The hard part of this site is that it asks for two kinds of chemistry at once. The target is a YtkA-like domain-containing protein from Paenibacillus, and the binder is a 66-residue minibinder built from three helices. These are the two starting sequences.

Target sequence: MLNSRKLNVLLSLIIAATVSGCSGGKGDNNHMHAESNMSMEPIKVELSWSPLQVAAGQKVVFEALVTQDGQPVDDAKEVLFEVVNKNDKGQKLEFAGESSGDGIYKAEGTMEADGEFTVTSHVTARTQHSMPSKKLVVQP

Starting binder sequence: SPLSAAEYFGLAQQFIIQRGLMSEEELDAFYREMDEIMREYLEAGDDEGLAEVMREILEAVRAAAQ

This is the structural model for those sequences.
């Protein structure tokens, strides 16, 4: 069941993009066309964290491994870890990931409350975007 | 037979990139909107709804590109 407001925002964005594409300049936009071979392979993002068993009050290190065609991607434009409590929608945490080499991006956060959370890594790299998510259970 | 939300989104963005439909600034705005949409469906626990939205995005991108 679609949210019609979200669909309208989405359609407006797509319409705006197609109009811009028809009237856009060719300078830096041609650079995007020249890189199409490099960007044909999807980026792959593998989300994990440590420790695997987390209790309330513990620090957690979130990790994203970013690769393309089996090669590490160390120049991601953005890596953001978003942590949302499924039982308290107002509880949302965001941590910026920092590159540690070999395609690895890390951020440290403290899980103050116990419960069930969704962790999402928002990654933009190589003109592509990926946002895998996994469940995190935090023990009391 | 239906694809996942991630697979539909992947097809849509590859189509946009390969056809040069968006500048880098426009792609950034598009990805921000996708993040907002995903957050809402994930909060609702509605995986099927998210896949349907991403399918409609792919269809709209294809239609707009002629």
């Amino acid at each position: 069941m679609l949210n019609s407001r979200k669909l309208n925002v989405l359609l407006s964005l797509i319409i705006a993009a197609t109009v811009s594409g028809c009237s856009g300049g060719k300078g830096d936009n041609n650079h995007m066309h020249a890189e199409s071979n490099m960007s044909m392979e999807p980026i792959k993002v593998e989300l994990s964290w440590s420790p695997l068993q987390v209790a309330a009050g513990q620090k957690v290190v979130f990790e994203a491994l970013v690769t393309q065609d089996g090669q590490p991607v160390d120049d991601a434009k953005e890596v953001l870890f978003e942590v949302v409590n499924k039982n308290d929608k107002g509880q949302k945490l965001e941590f910026a990931g920092e590159s540690s080499g070999d395609g690895i991006y890390k951020a440290e956060g403290t899980m103050e409350a116990d419960g069930e959370f969704t962790v999402t890594s928002h990654v933009t790299a190589r003109t592509q975007h990926s946002m895998p998510s996994k469940k995190l259970v935090v023990q009391p | 037979s239906p694809l996942s939300a991630a697979e539909y989104f992947g097809l849509a963005q590859q189509f946009i990139i390969q056809r040069g439909l968006m500048s880098e600034e426009e792609l950034d705005a598009f990805y921000r909107e996708m993040d907002e949409i995903m957050r809402e469906y994930l909060e609702a626990g509605d995986d099927e709804g998210l896949a349907e939205v991403m399918r409609e995005i792919l269809e709209a991108v294809r239609a707009a590109a002629q």

On one side, the target offers a greasy helix, with Leu7, Leu10, Ile14 and Ala17 among its exposed residues. On the other are strands and loops of mixed character: His122, Gln128 and His129 are polar, Lys77, Glu82 and Lys92 are charged, and Met131 is an oily spot among them. A binder must cover the nonpolar parts without leaving the polar groups unsatisfied. The starting design laid helices 1 and 2 over the strands and loops, while helix 3 and part of helix 2 met the greasy helix. Everything below, structures and outcomes alike, was computed at the binding interface and not measured in a lab.

The first step combined two substitutions, Gln13Val and Ala29Phe. The binder's Gln13, in helix 1, packed against the target's Gln128 and used its side chain to hydrogen-bond to the backbone of His129. Ala29, in helix 2, had no lasting contact with the target. The pair was far less likely to bind, by the model, than the starting design, which therefore stayed the best design so far. The prediction gave no trustworthy placement for the variant, so there were no new contacts to read. Valine cannot replace the hydrogen bond of Gln13, which may be part of the problem, but the bulky Phe29 arrived at the same time and the two effects can't be separated.

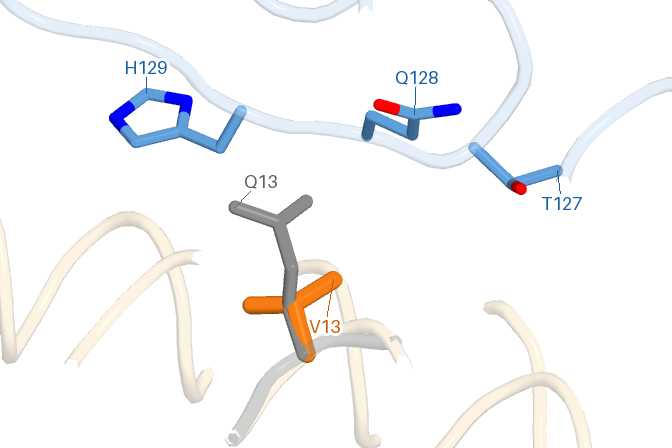
Close-up of Gln13Val, with the variant laid onto the earlier design's pose: the old side chain is gray, the new one orange, and the target's Thr127, Gln128 and His129 blue. Throughout, dashed lines are the polar contacts of just the one model drawn; a bond that most other predictions lack is treated as absent in the text.

Next came Glu33Arg with Glu43Val, both in helix 2. Glu33 made only slight contact with the target's Leu13, and Glu43 did little more than graze Val84 and Lys89. With both changes, the design was more likely to bind, by the model, and it became the best design so far. Arg33 lightly touched Ser12, while Val43 packed against Val84, Lys86 and Lys89. The binder also shifted, and Met34 and Ile37 lost their packing on Leu10, as Glu40 lost its salt bridge to Lys6. A nonpolar side chain suits Val84 better than a charged one, so Val43 probably helped, though the step doesn't isolate it from Arg33.

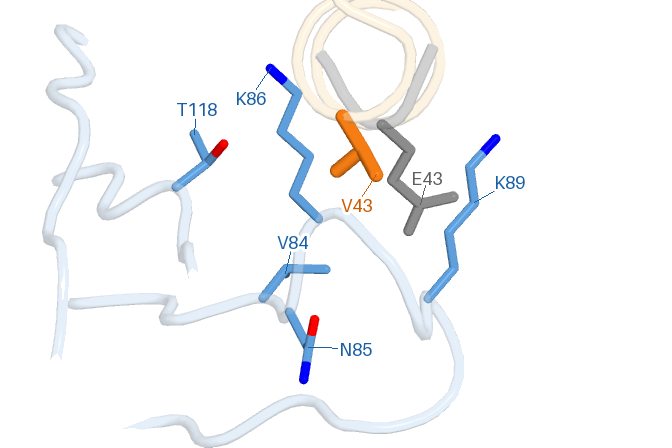
Close-up of Glu43Val, with the target's Val84, Asn85, Lys86, Lys89 and Thr118 drawn.

The following step paired Ile17Asn, in helix 1, with Ser23Arg, in the loop between helices 1 and 2. Ile17 lightly touched the target's Thr127 and Gln128, and Ser23 had no steady contact. Predicted affinity decreased, so neither substitution was kept. Asn17 did gain hydrogen bonds to Thr127, to both its side chain and its backbone, and Arg23 still reached nothing lasting. But the pose moved: Phe9 lost Met131 and Gln13 lost Gln128, while Asp35 gained packing on Met131. The new hydrogen bonds apparently didn't make up for what was lost around them.

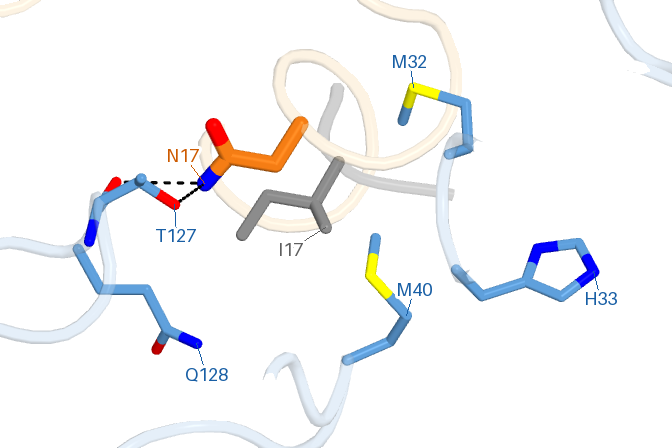
Close-up of Ile17Asn, with the target's Met32, His33, Met40, Thr127 and Gln128 drawn.

Met38Ile was a single substitution in the middle of helix 2, where Met38 packed on the target's Met131. It was predicted to destabilize the complex by a large margin, and Met38 stayed. Oddly, Ile38 still packed on Met131, and after a shift in pose Asp35 did too. The contacts alone don't explain so large a drop.

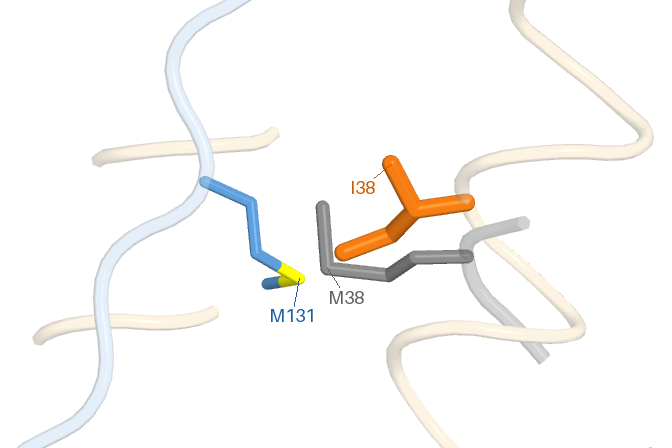
Close-up of Met38Ile, with the target's Met131 drawn.

Then Phe9Met and Glu26Met were made together. Phe9, in helix 1, packed on the target's His129 and Met131, and Glu26, near the start of helix 2, packed on Ser20. Predicted affinity was much lower than for the best design so far, which was left unchanged. Met9 held on to His129 but lost Met131. Met26 packed on Ala17, and with a shifted pose Met22 reached Ile14 while Phe30 reached Leu10 and Ile14. So the variant gained greasy contacts and still did badly. Losing the aromatic ring at position 9 is a reasonable suspect, but this pair can't prove it.

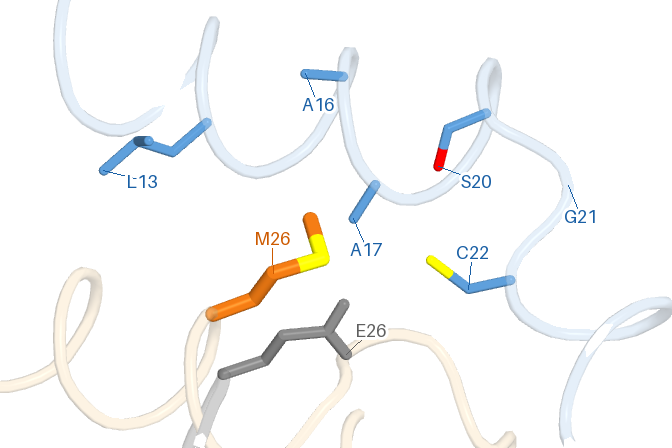
Close-up of Glu26Met, with the target's Leu13, Ala16, Ala17, Ser20, Gly21 and Cys22 drawn.

The next pair was Leu21Lys, in the loop after helix 1, and Ala60Ser, in helix 3. Neither original residue had a steady contact with the target. Predicted affinity was essentially unchanged, and the two substitutions were not carried forward. Lys21 brushed Cys22 and Ser60 brushed Ile15, while a shift in pose let Asp35 pack on Met131. Changes this far out on the edge of the interface had little to gain or lose.

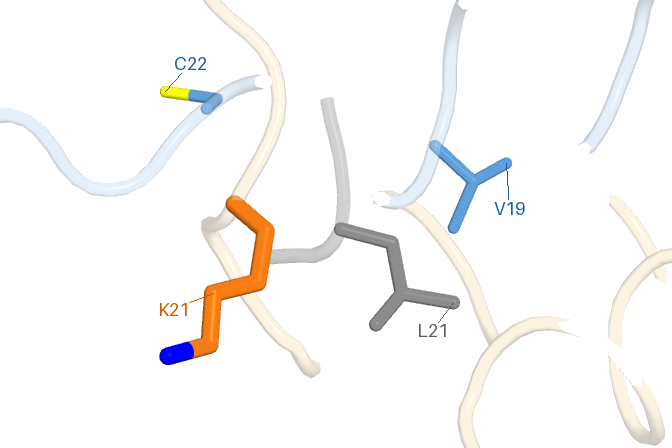
Close-up of Leu21Lys, with the target's Val19 and Cys22 drawn.

Glu24Lys and Gly49Asp followed. Glu24, at the start of helix 2, formed a salt bridge with the target's Lys77, and Gly49, in helix 3, lightly touched Lys6. This variant was far less likely to bind, by the model, and the best design so far kept both original residues. No reliable pose came out, so its contacts are unknown. Lys24 would put a positive charge where the partner is also positive, which probably hurt, though Gly49Asp may have contributed.

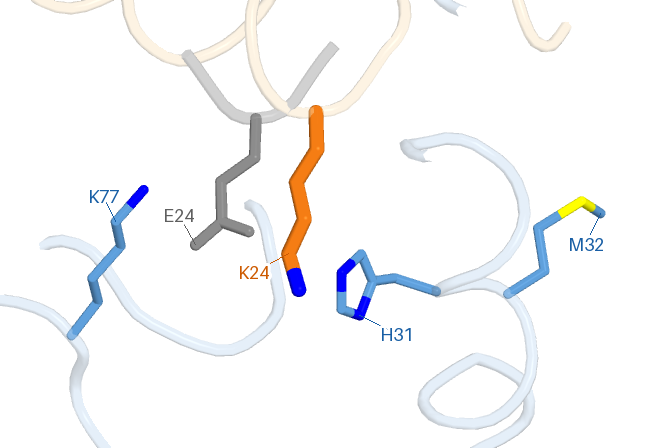
Close-up of Glu24Lys, with the target's His31, Met32 and Lys77 drawn.

Val53Leu was tried by itself. Val53 sits in helix 3 and packed on the target's Lys6. The model saw no real difference in binding, and Val53 was retained. Leu53 had no steady contact with the target, while Ile17 picked up packing on Thr127. The Lys6 contact was evidently not worth much, since losing it cost nothing noticeable.

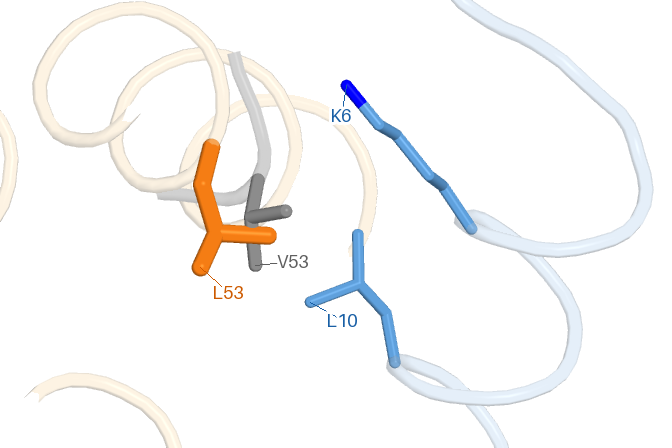
Close-up of Val53Leu, with the target's Lys6 and Leu10 drawn.

Two helix 2 residues changed in the next step, Asp35Val and Leu42Arg. Asp35 packed on the target's His122 and His129 and hydrogen-bonded to both. Leu42 only skimmed Thr118, Thr120 and Ser133. Together the substitutions were predicted to destabilize the complex severely, and they were dropped. Arg42 looked busy: it packed on Glu82 and Val84, made a salt bridge with Glu82 and hydrogen-bonded to Thr120. Arg39 also gained a salt bridge, to Glu94, but Val43 lost its packing on Val84. Val35 still packed on both histidines, yet it cannot hydrogen-bond to them, and that loss may have outweighed the gains.

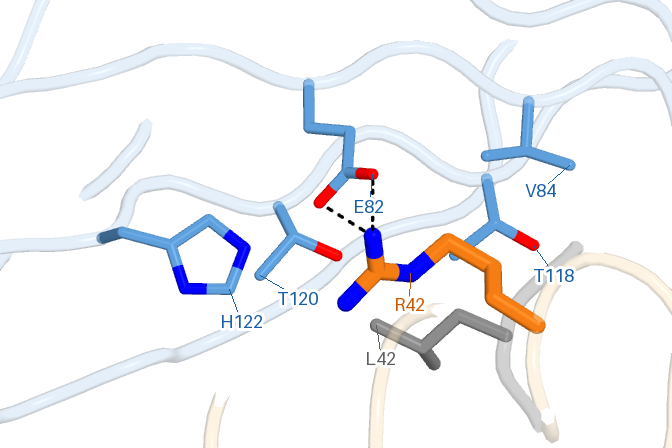
Close-up of Leu42Arg, with the old binder laid onto the new pose and the target's Glu82, Val84, Thr118, Thr120 and His122 drawn.

Position 38 came up again with Met38Trp. As before, Met38 packed on the target's Met131. This time predicted affinity increased, and the tryptophan version became the best design so far. Trp38 packed on the same Met131, and Glu26 gained packing on Ala17. The likely reason is size, since a broad aromatic side chain can cover more of Met131. That also fits the poor result with the smaller isoleucine.

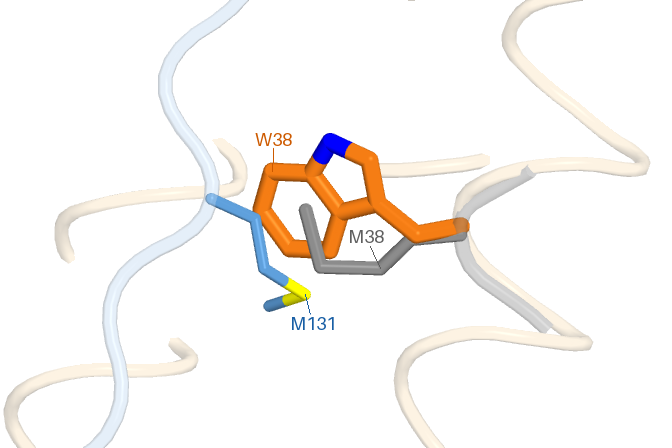
Close-up of Met38Trp, with the target's Met131 drawn.

Tyr31Met, also in helix 2, was another single substitution. Tyr31 packed on the target's Gln128 and His129, and its side chain hydrogen-bonded to the backbone of Thr127. By the model, the change made binding far less likely, so Tyr31 remained. The prediction never settled on a convincing arrangement. Methionine has neither the aromatic ring nor the hydroxyl group of tyrosine, so it probably couldn't do both jobs.

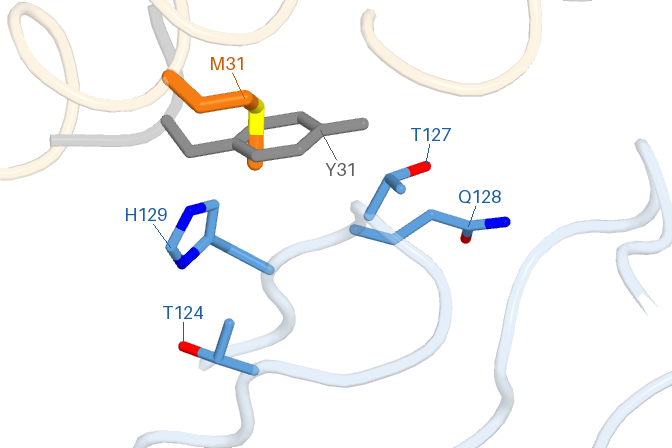
Close-up of Tyr31Met, with the target's Thr124, Thr127, Gln128 and His129 drawn.

Phe9Met then returned without a partner. Phe9 was packing on the target's His129 and Met131, as it had been earlier. Predicted affinity again fell sharply, and phenylalanine was kept. Here Met9 held Met131 and lost His129, the reverse of the earlier pair, while Gln13 gained packing on His129. In both cases methionine covered only one of the two residues that phenylalanine covered, which suggests that the ring matters here.

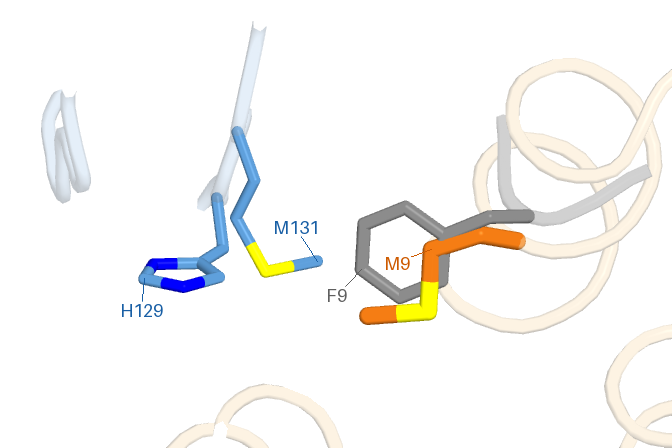
Close-up of Phe9Met, with the target's His129 and Met131 drawn.

Leu27Asp and Arg39Tyr were the next two substitutions, both in helix 2. Leu27 made slight contact with the target's Thr127. Arg39 packed on Glu82 and formed a salt bridge with it, despite sitting near the like-charged Lys92. The pair had much lower predicted affinity than the best design so far, which stood. Once more the model offered no dependable pose. Tyrosine cannot form the salt bridge to Glu82, a plausible cost, but Leu27Asp also swapped a nonpolar side chain for a charged one, so the blame can't be assigned.

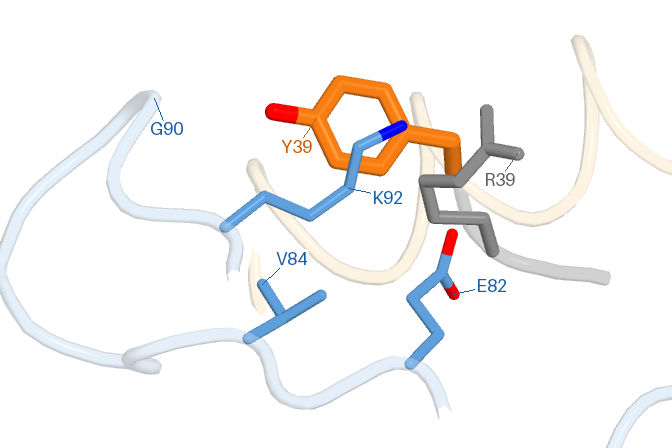
Close-up of Arg39Tyr, with the target's Glu82, Val84, Gly90 and Lys92 drawn.

Ile17Ala revisited helix 1 as a single change. In the best design so far, Ile17 packed on the target's Met40. The alanine variant was predicted to destabilize the complex strongly, and isoleucine stayed. Its position on the target could not be predicted with confidence. Alanine has much less nonpolar surface to offer, and the earlier asparagine variant, also a poor result, gave up nonpolar surface here too.

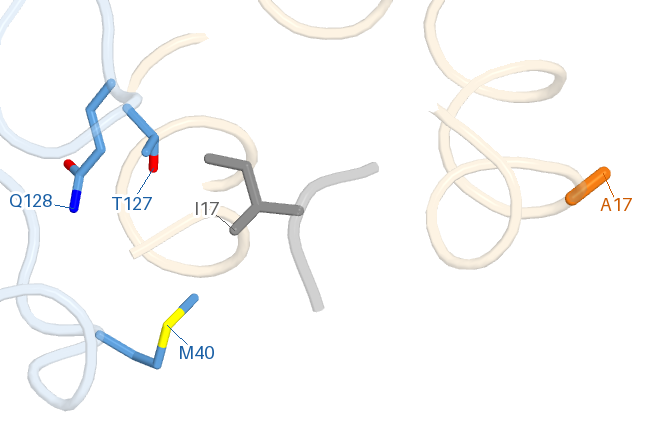
Close-up of Ile17Ala, with the variant laid onto the earlier design's pose and the target's Met40, Thr127 and Gln128 drawn.

The next step joined Gly10Asn, in helix 1, to Val53Arg, in helix 3. Neither Gly10 nor Val53 had a steady contact with the target at this stage. Predicted affinity was higher with the pair, which became the best design so far. Asn10 lightly touched His129, and the side chain of Arg53 hydrogen-bonded to the backbone of Ile14. In the shifted pose Arg33 moved its packing from Leu13 to Ile14, while Glu26 lost Ala17 and Ile57 lost Leu10. Arg53 is long and polar enough to make a hydrogen bond that valine and leucine cannot, so it may account for the gain, though Asn10 came with it.

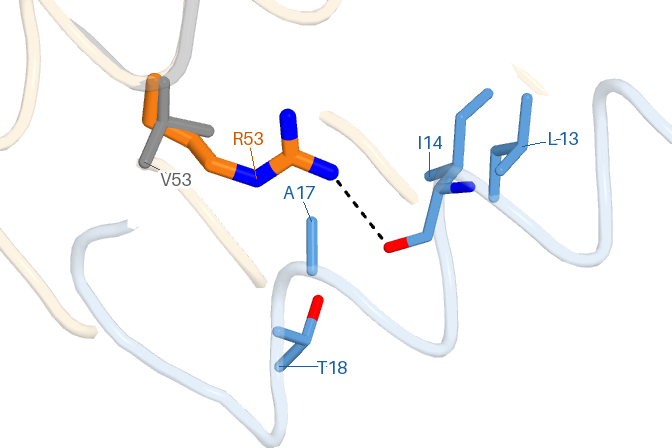
Close-up of Val53Arg, with the old binder laid onto the new pose and the target's Leu13, Ile14, Ala17 and Thr18 drawn.

Gln14Ala was a lone substitution in helix 1, where Gln14 hydrogen-bonded to the target's Gln128. The variant was less likely to bind, by the model, and Gln14 was kept. Ala14 only grazed Met40, and with the pose shifted Arg33 lost Ile14 and Val61 lost Leu10. Alanine's side chain cannot hydrogen-bond, so Gln128 lost a polar partner, which probably explains part of the drop.

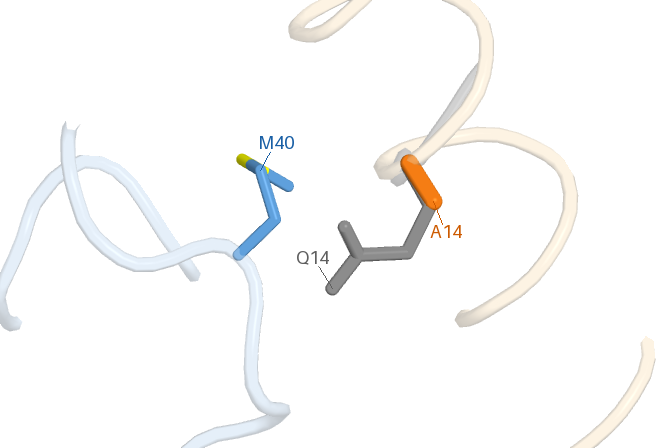
Close-up of Gln14Ala, with the old binder laid onto the new pose and the target's Met40 drawn.

That leaves the design from the Gly10Asn and Val53Arg step as the best overall. It differs from the start by Gly10Asn, Glu33Arg, Met38Trp, Glu43Val and Val53Arg, and its predicted affinity is far higher than that of the starting design.

Final binder sequence: SPLSAAEYFNLAQQFIIQRGLMSEEELDAFYRRMDEIWREYLVAGDDEGLAERMREILEAVRAAAQ

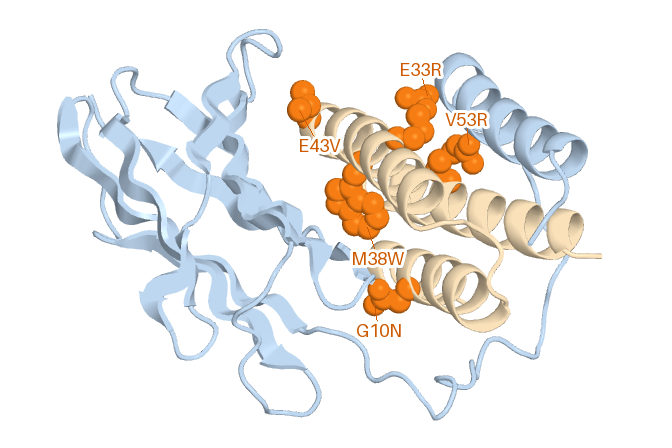
The whole final complex, with the target in pale blue, the binder in pale orange, and the side chains that differ from the start shown as orange spheres.

So what does this target want from a binder? The predictions favor an aromatic and polar core facing His129, Gln128, Thr127 and Met131. The clearest evidence comes from single substitutions. Position 9 wants phenylalanine, because methionine did badly there both alone and in a pair. Position 31 wants tyrosine, which combines a ring with a hydrogen bond. Position 38 wants a large aromatic side chain over Met131: tryptophan beat methionine, and isoleucine was far worse. Position 14 wants a side chain that can hydrogen-bond to Gln128, and position 17 wants nonpolar bulk, since both alanine and asparagine lost ground.

Other positions point the same way with less certainty, because their substitutions came in pairs. It looks wise to keep Gln13 for the backbone of His129, Asp35 for the two histidines, Glu24 opposite Lys77 and Arg39 opposite Glu82. Val43 near Val84 and Arg53 at the backbone of Ile14 both arrived in improved designs, but each had a companion. Leucine at 53 made no real difference, so greasy bulk alone seems to bring little there.

What the predictions advise against is trimming side chains at the core, placing a positive charge against Lys77, or giving up hydrogen bonds to the histidines for new contacts elsewhere. A longer list of contacts was no guarantee of a better design: several variants gained some and still fell behind.